The site on this autophagy-related protein from Stentor coeruleus posed a problem of mixed chemistry. Its aromatic and aliphatic side chains lay among lysines and an arginine, so a binder had to cover nonpolar surface while accommodating positive charge. All structures and outcomes described here were predicted computationally, and none came from experiment.

Target sequence: MWKFKEDHTLDERKKEVGKIARFWPDKIPMVLEKFKNSRLDNIPKAKLLCPRTYSFFQFISCLRTKLKLDSKQALYVFANEKQLVTGDKSILELYEECKDEDGFLYLKYCEHETLGCNYNLSSE

Starting nanobody (VHH) sequence: QVQLVESGGGLVQPGGRLRLSCAASGFIFSLQVMQWYRQSPGTERELVAAISADGGITDYGDSVKGRFTISRDNAKTTVYLEMNSLKPEDTATYYCSAYSWIFEYWGRGTQVTVSS

This is the structural model for those sequences.
Amino acid sequence: MWKFKEDHTLDERKKEVGKIARFWPDKIPMVLEKFKNSRLDNIPKAKLLCPRTYSFFQFISCLRTKLKLDSKQALYVFANEKQLVTGDKSILELYEECKDEDGFLYLKYCEHETLGCNYNLSSE
Amino acid sequence: QVQLVESGGGLVQPGGRLRLSCAASGFIFSLQVMQWYRQSPGTERELVAAISADGGITDYGDSVKGRFTISRDNAKTTVYLEMNSLKPEDTATYYCSAYSWIFEYWGRGTQVTVSS
């Protein structure tokens, strides 16, 4: 579930991606939201543009700075709420593999490596 | 260090004209999309105009289409906003902006007041 998709229709999101492609052809359009259960800070601006040439490591480094995280604090990023992203993948590779039908790359972040930032996934 | 310095604001009568300038330094200007925003007290900042890095593509807010023109001079590292047919509702502080993927850069703004 994405707040950005709740706030904008599919047509509006596609139109925005088209505008981004025209004005920032060197950038990857993405939506970055926090998992609901995460204690990390929210980023006020969910819509981000990342240089096509960035590695995921470079992206994470910038994100840690934005969130004011020090080296002791964990940060994990998931594509489409499903796939933990590893640091050796380029942003362009991630985009081609995981972009939404609207053309945005949807990412979620949290401080836990478990899917959905859920501490008790194995509880039964 | 990035600097964006707006100028050209002032007091003008309805129907009047103004030209705003934004001198930029501290980044590779010819590679950046440049934007103008405006804000009145108690409101959110509103996009006025945007121009692509090479100047080939422009976009405008609905309320200013046909009246305002954005342009740039990459040799002078300056972006311009030509404002025509000014209305009282155009009264605002106008900000020049450059977008750097996760960070935004803003000038201090220049005041435009449209009043008889």

Residues were numbered sequentially along each chain, not by an antibody scheme. Each mutant was built on and compared with the template, the best design up to that point.

The first mutant combined I57Y and D59Y in the binder's CDR2. The starting design had no reliable pose, so neither original residue had assignable contacts. The mutant was expected to fall short of the template in binding. It also lacked a dependable pose, leaving the decline unexplained.

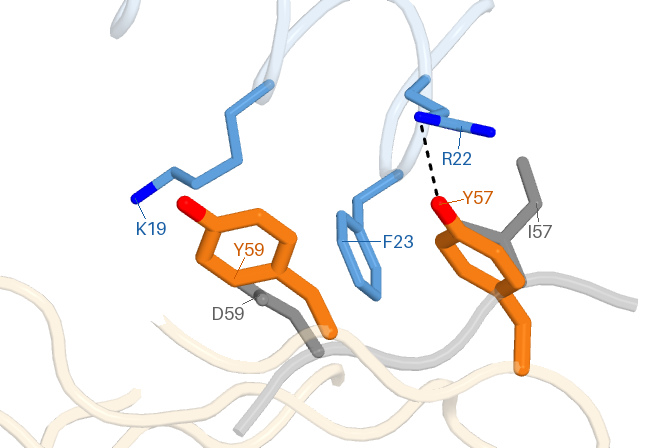
I57Y and D59Y are shown with target K19, R22 and F23, with old side chains in gray, new ones in orange and target residues in blue. Only one of the repeated predictions is pictured each time, with dashes for its possible hydrogen bonds; the text counts only contacts that most of the models share.

V33F in CDR1 and I51F in CDR2 likewise replaced residues without known contacts. The computed outcome was negative for binding. The phenylalanines yielded no settled pose, and the starting design remained the template.

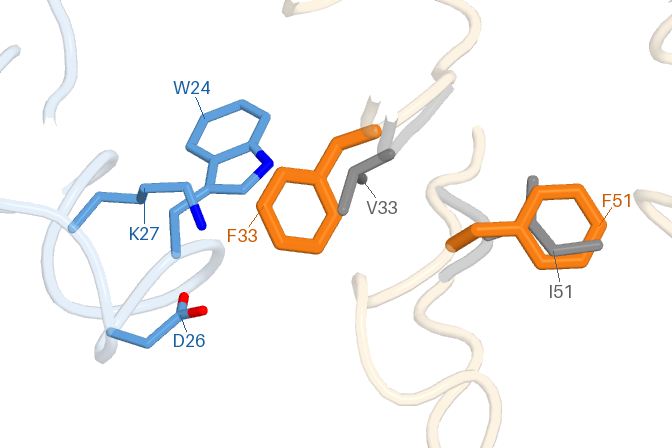
V33F and I51F are shown with target W24, D26 and K27, the old binder superposed on the new pose.

T58I changed a CDR2 threonine whose position against the target was also undefined. The mutant was predicted to bind far more strongly and became the template. A credible pose emerged, but I58 only grazed target R22 and F23, too little to explain the gain. The more hydrophobic side chain may have acted indirectly, through the conformation of CDR2.

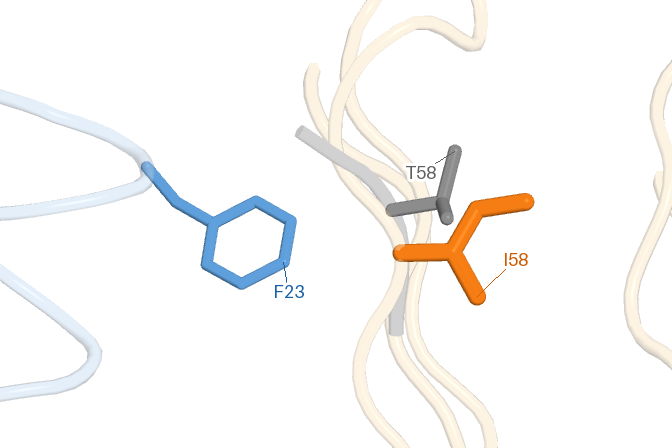
T58I is shown with target F23.

Y99K replaced a CDR3 tyrosine that lay against target W24, L48 and L49. The mutant was expected to fall far short of the template in binding. The pose became uncertain, probably because a flexible, charged chain substituted poorly for a ring on this nonpolar patch.

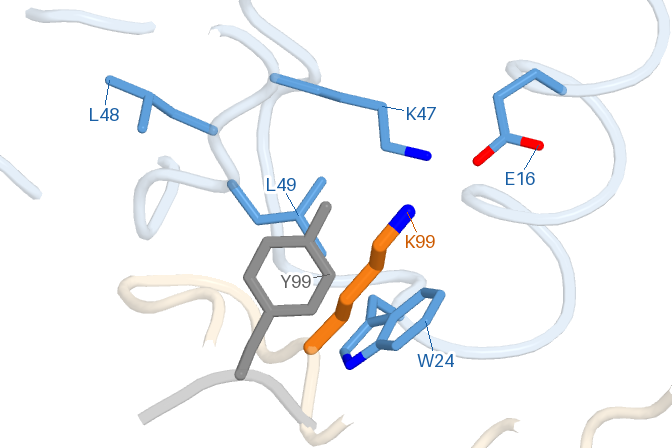
Y99K is shown with target E16, W24, K47, L48 and L49, the mutant superposed on the earlier pose.

Y105W enlarged a CDR3 residue that brushed target K66. The computed effect on binding was strongly negative. W105 made no persistent contact, and the binder lost the Y37 hydrogen bond to target K19, the E44 contact with target D7 and the D62 salt bridge to target K15. These scattered losses suggested that the larger ring shifted the whole binder.

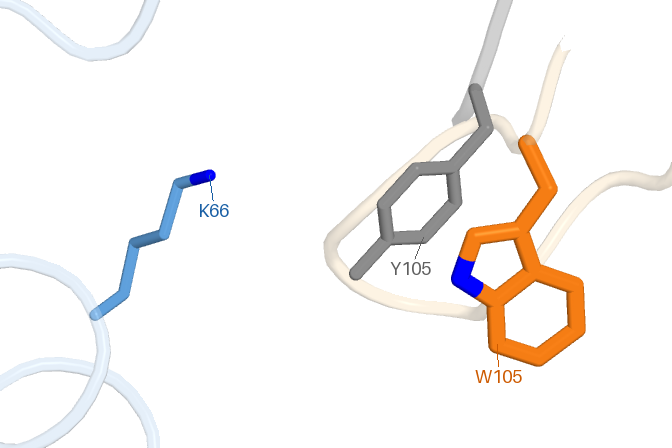
Y105W is shown with target K66.

V33P and G55S were introduced together. V33 rested on target F23 and W24, whereas G55 in CDR2 had no lasting contact. Predicted binding was stronger, and both substitutions were carried forward. P33 kept the aromatic contacts, S55 stayed clear of the target, and binder I57 gained contact with target R22. Stiffer loops were a plausible cause, but neither substitution could be credited alone.

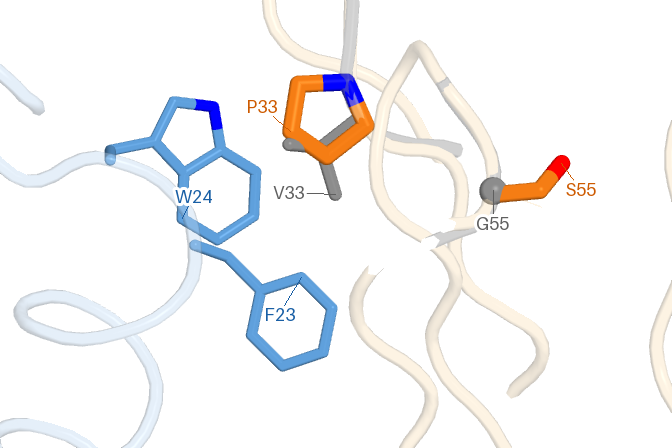
V33P and G55S are shown with target F23 and W24.

A50L and I57L altered two CDR2 residues that touched target F23, with I57 also reaching R22. The mutant was expected to roughly equal the template in binding and was not retained. L50 extended to target K19 and W24, but L57 lost R22, and binder Q35 lost its hydrogen bond to K19. Gains and losses may have cancelled.

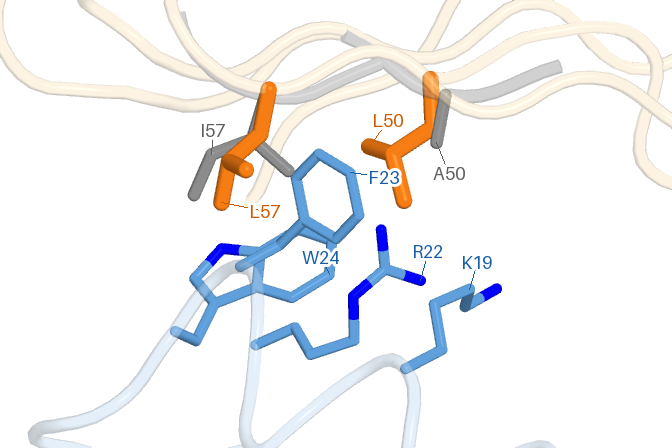
A50L and I57L are shown with target K19, R22, F23 and W24.

The next mutant paired I58L with I102G. I58 skimmed target R22 and F23, while I102 in CDR3 formed a backbone-to-backbone hydrogen bond with target L49 and nestled against L49, C50, F59 and C62. The computed outcome was strongly negative for binding. No reliable pose remained. Glycine would have vacated the hydrophobic pocket and loosened the backbone, although this pair could not separate the two substitutions.

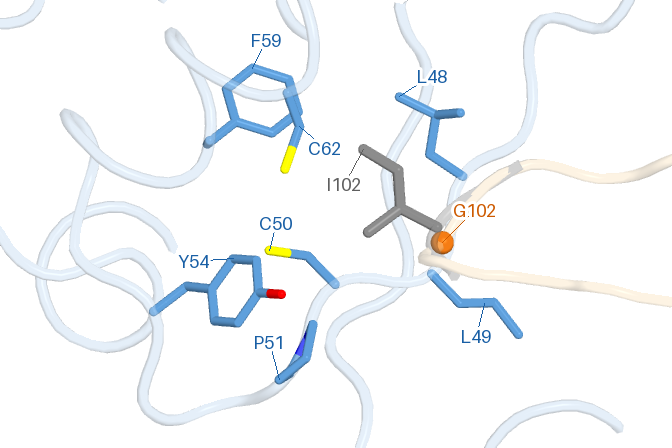
I102G is shown with target L48, L49, C50, P51, Y54, F59 and C62.

E104D shortened a CDR3 glutamate in marginal contact with target K45 and K47. The mutant was predicted to bind far less strongly. It had no dependable pose despite retaining the charge. Reach toward the lysines or loop geometry may have mattered, but such light contacts did not account for the size of the loss.

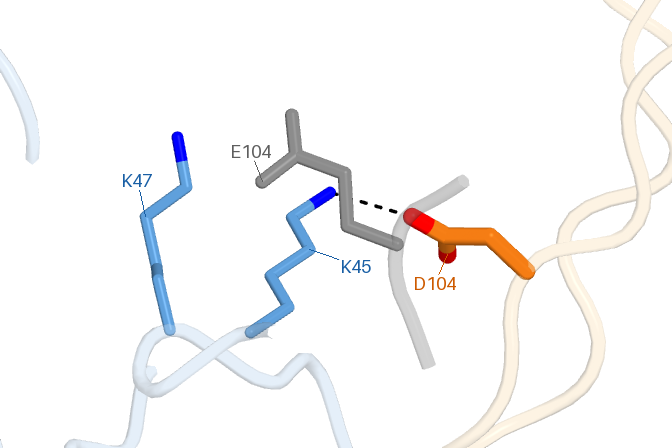
E104D is shown with target K45 and K47.

I51V and S52Y changed adjacent CDR2 residues, of which I51 grazed target F23 and S52 sat against it. Binding was expected to fall well below that of the template. The pose was again unresolved. Tyrosine may have been too bulky for the space beside F23, though a contribution from V51 could not be excluded.

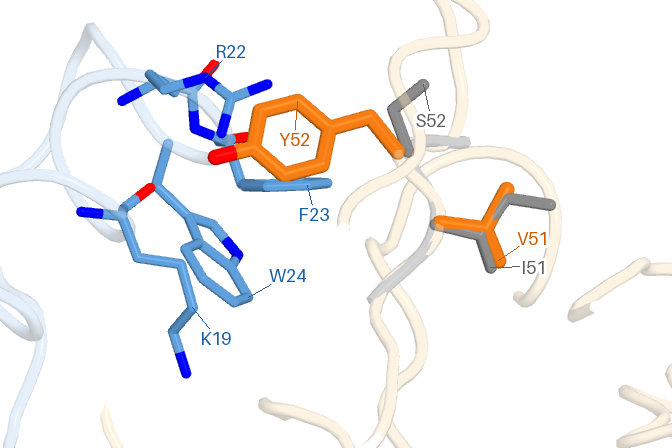
S52Y and I51V are shown with target K19, R22, F23 and W24, the mutant superposed on the earlier pose.

W101E replaced a CDR3 tryptophan that only lightly touched target K27 and L49. The computed outcome was positive for binding, and the mutant became the template. E101 kept those light contacts and also brushed target Y54 and C62, while binder E44 no longer lay close to the like-charged target D7. An acid may have suited the basic surroundings better than a largely unused ring, although no salt bridge appeared.

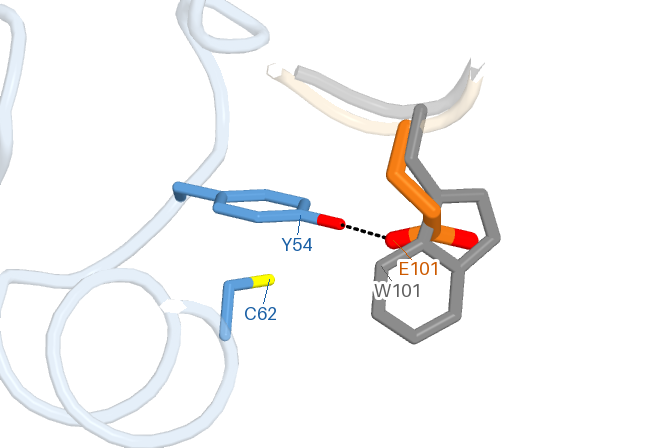
W101E is shown with target Y54 and C62.

Q35D was combined with I57M. Q35 in CDR1 hydrogen-bonded to target K19 and lay against W24, and I57 contacted target R22 and F23. The mutant was predicted to bind less strongly. D35 formed a salt bridge with K19 but lost W24, and M57 kept both partners. Binder L47 and E104 also gained packing with target K19 and K45, respectively. The cost of burying a carboxylate may have outweighed these gains, but neither substitution was tested alone.

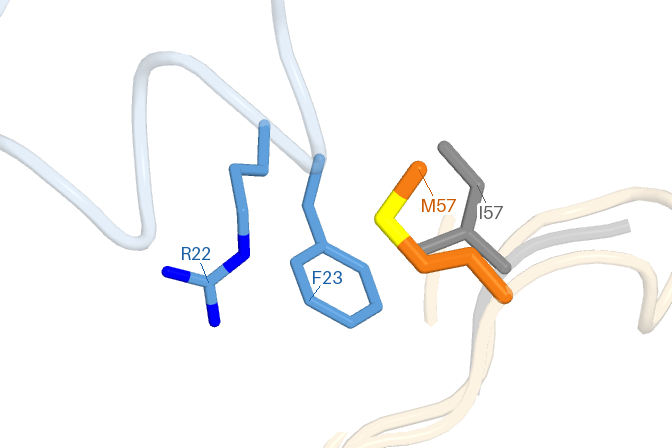
I57M is shown with target R22 and F23.

E101D shortened the acid that skimmed target K27, L49, Y54 and C62. The mutant was expected to bind about as well as the template, which stayed unchanged. D101 exchanged those contacts for a hydrogen bond to Y54, suggesting that either acid suited this position.

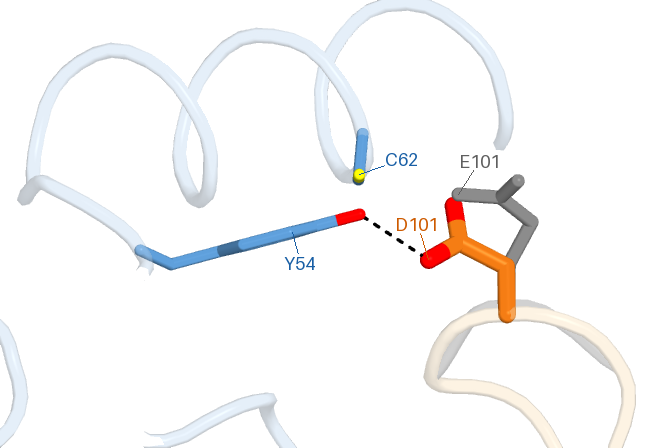
E101D is shown with target Y54 and C62.

I58L was then made alone, at a residue still in faint contact with target R22 and F23. The computed outcome was essentially flat for binding, and I58 was kept. L58 made the same contacts, and binder E44 returned close to target D7 without evident penalty. Although the template had since changed, this pointed to I102G as the cause of the earlier double mutant's loss.

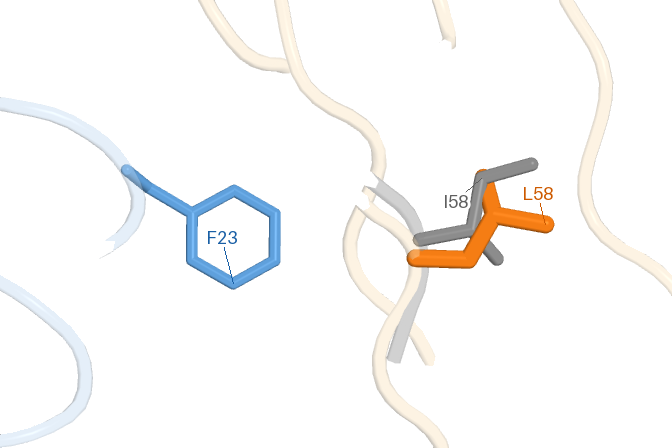
I58L is shown with target F23.

Y99R replaced the tyrosine lying on target W24, L48 and L49. The mutant was predicted to bind far less strongly. R99 retained W24 and L49 but lost L48 and approached the like-charged target K47, while binder I102 lost its packing against L49. As with lysine, a cation appeared ill suited to a hydrophobic patch bordered by positive charge.

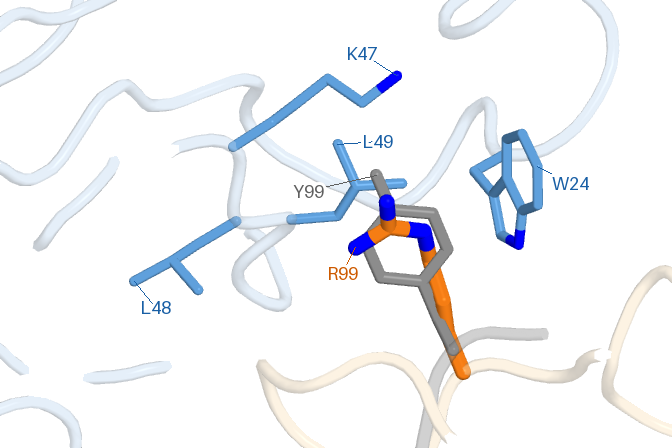
Y99R is shown with target W24, K47, L48 and L49.

I57V trimmed the isoleucine that contacted target R22 and F23. The mutant was expected to roughly match the template in binding and was not adopted. V57 kept only F23, suggesting that contact with R22 from this position contributed little.

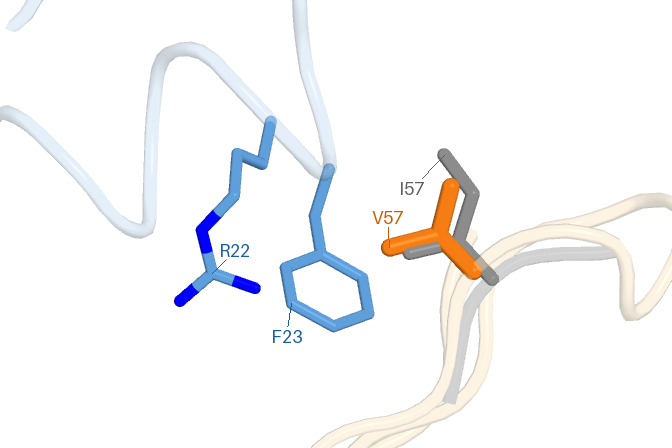
I57V is shown with target R22 and F23.

The best design carried V33P, G55S, T58I and W101E. It had a confidently modelled interface and was predicted to bind far more strongly than the starting nanobody.

Final sequence: QVQLVESGGGLVQPGGRLRLSCAASGFIFSLQPMQWYRQSPGTERELVAAISADSGIIDYGDSVKGRFTISRDNAKTTVYLEMNSLKPEDTATYYCSAYSEIFEYWGRGTQVTVSS

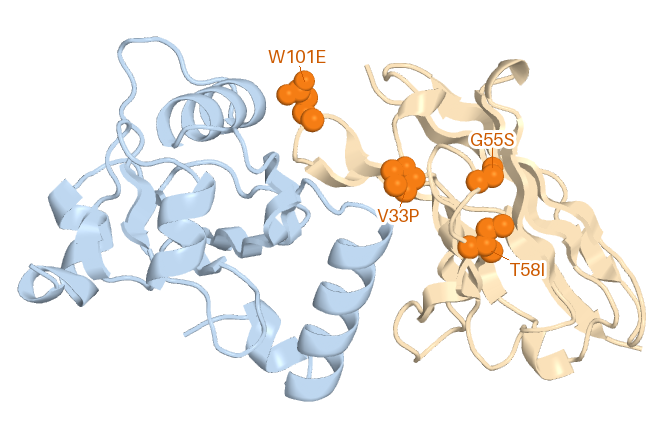
The final complex is shown with the target in pale blue, the binder in pale orange and side chains that differ from the start as orange spheres.

Overall, the predictions favored a binder that covered two hydrophobic regions. In one, CDR3 supplied an aromatic Y99 against target W24, L48 and L49, an aliphatic I102 that filled a pocket and paired with the L49 backbone, and F103 against target I43, L48, C62, L63 and K66. In the other, compact P33, A50 and S52, with an aliphatic residue at 57, surrounded target F23. Polar groups served the charged rim, where binder Q35 and Y37 hydrogen-bonded to target K19 and binder D59 formed a salt bridge with target R22.

Among the lightly contacting binder positions, the predictions favored isoleucine or leucine at 58, either acid at 101, glutamate over aspartate at 104 and tyrosine over tryptophan at 105. They disfavored a cation at 99 and, less certainly because the substitutions came in pairs, glycine at 102, aspartate at 35 and added aromatic bulk in CDR1 or CDR2.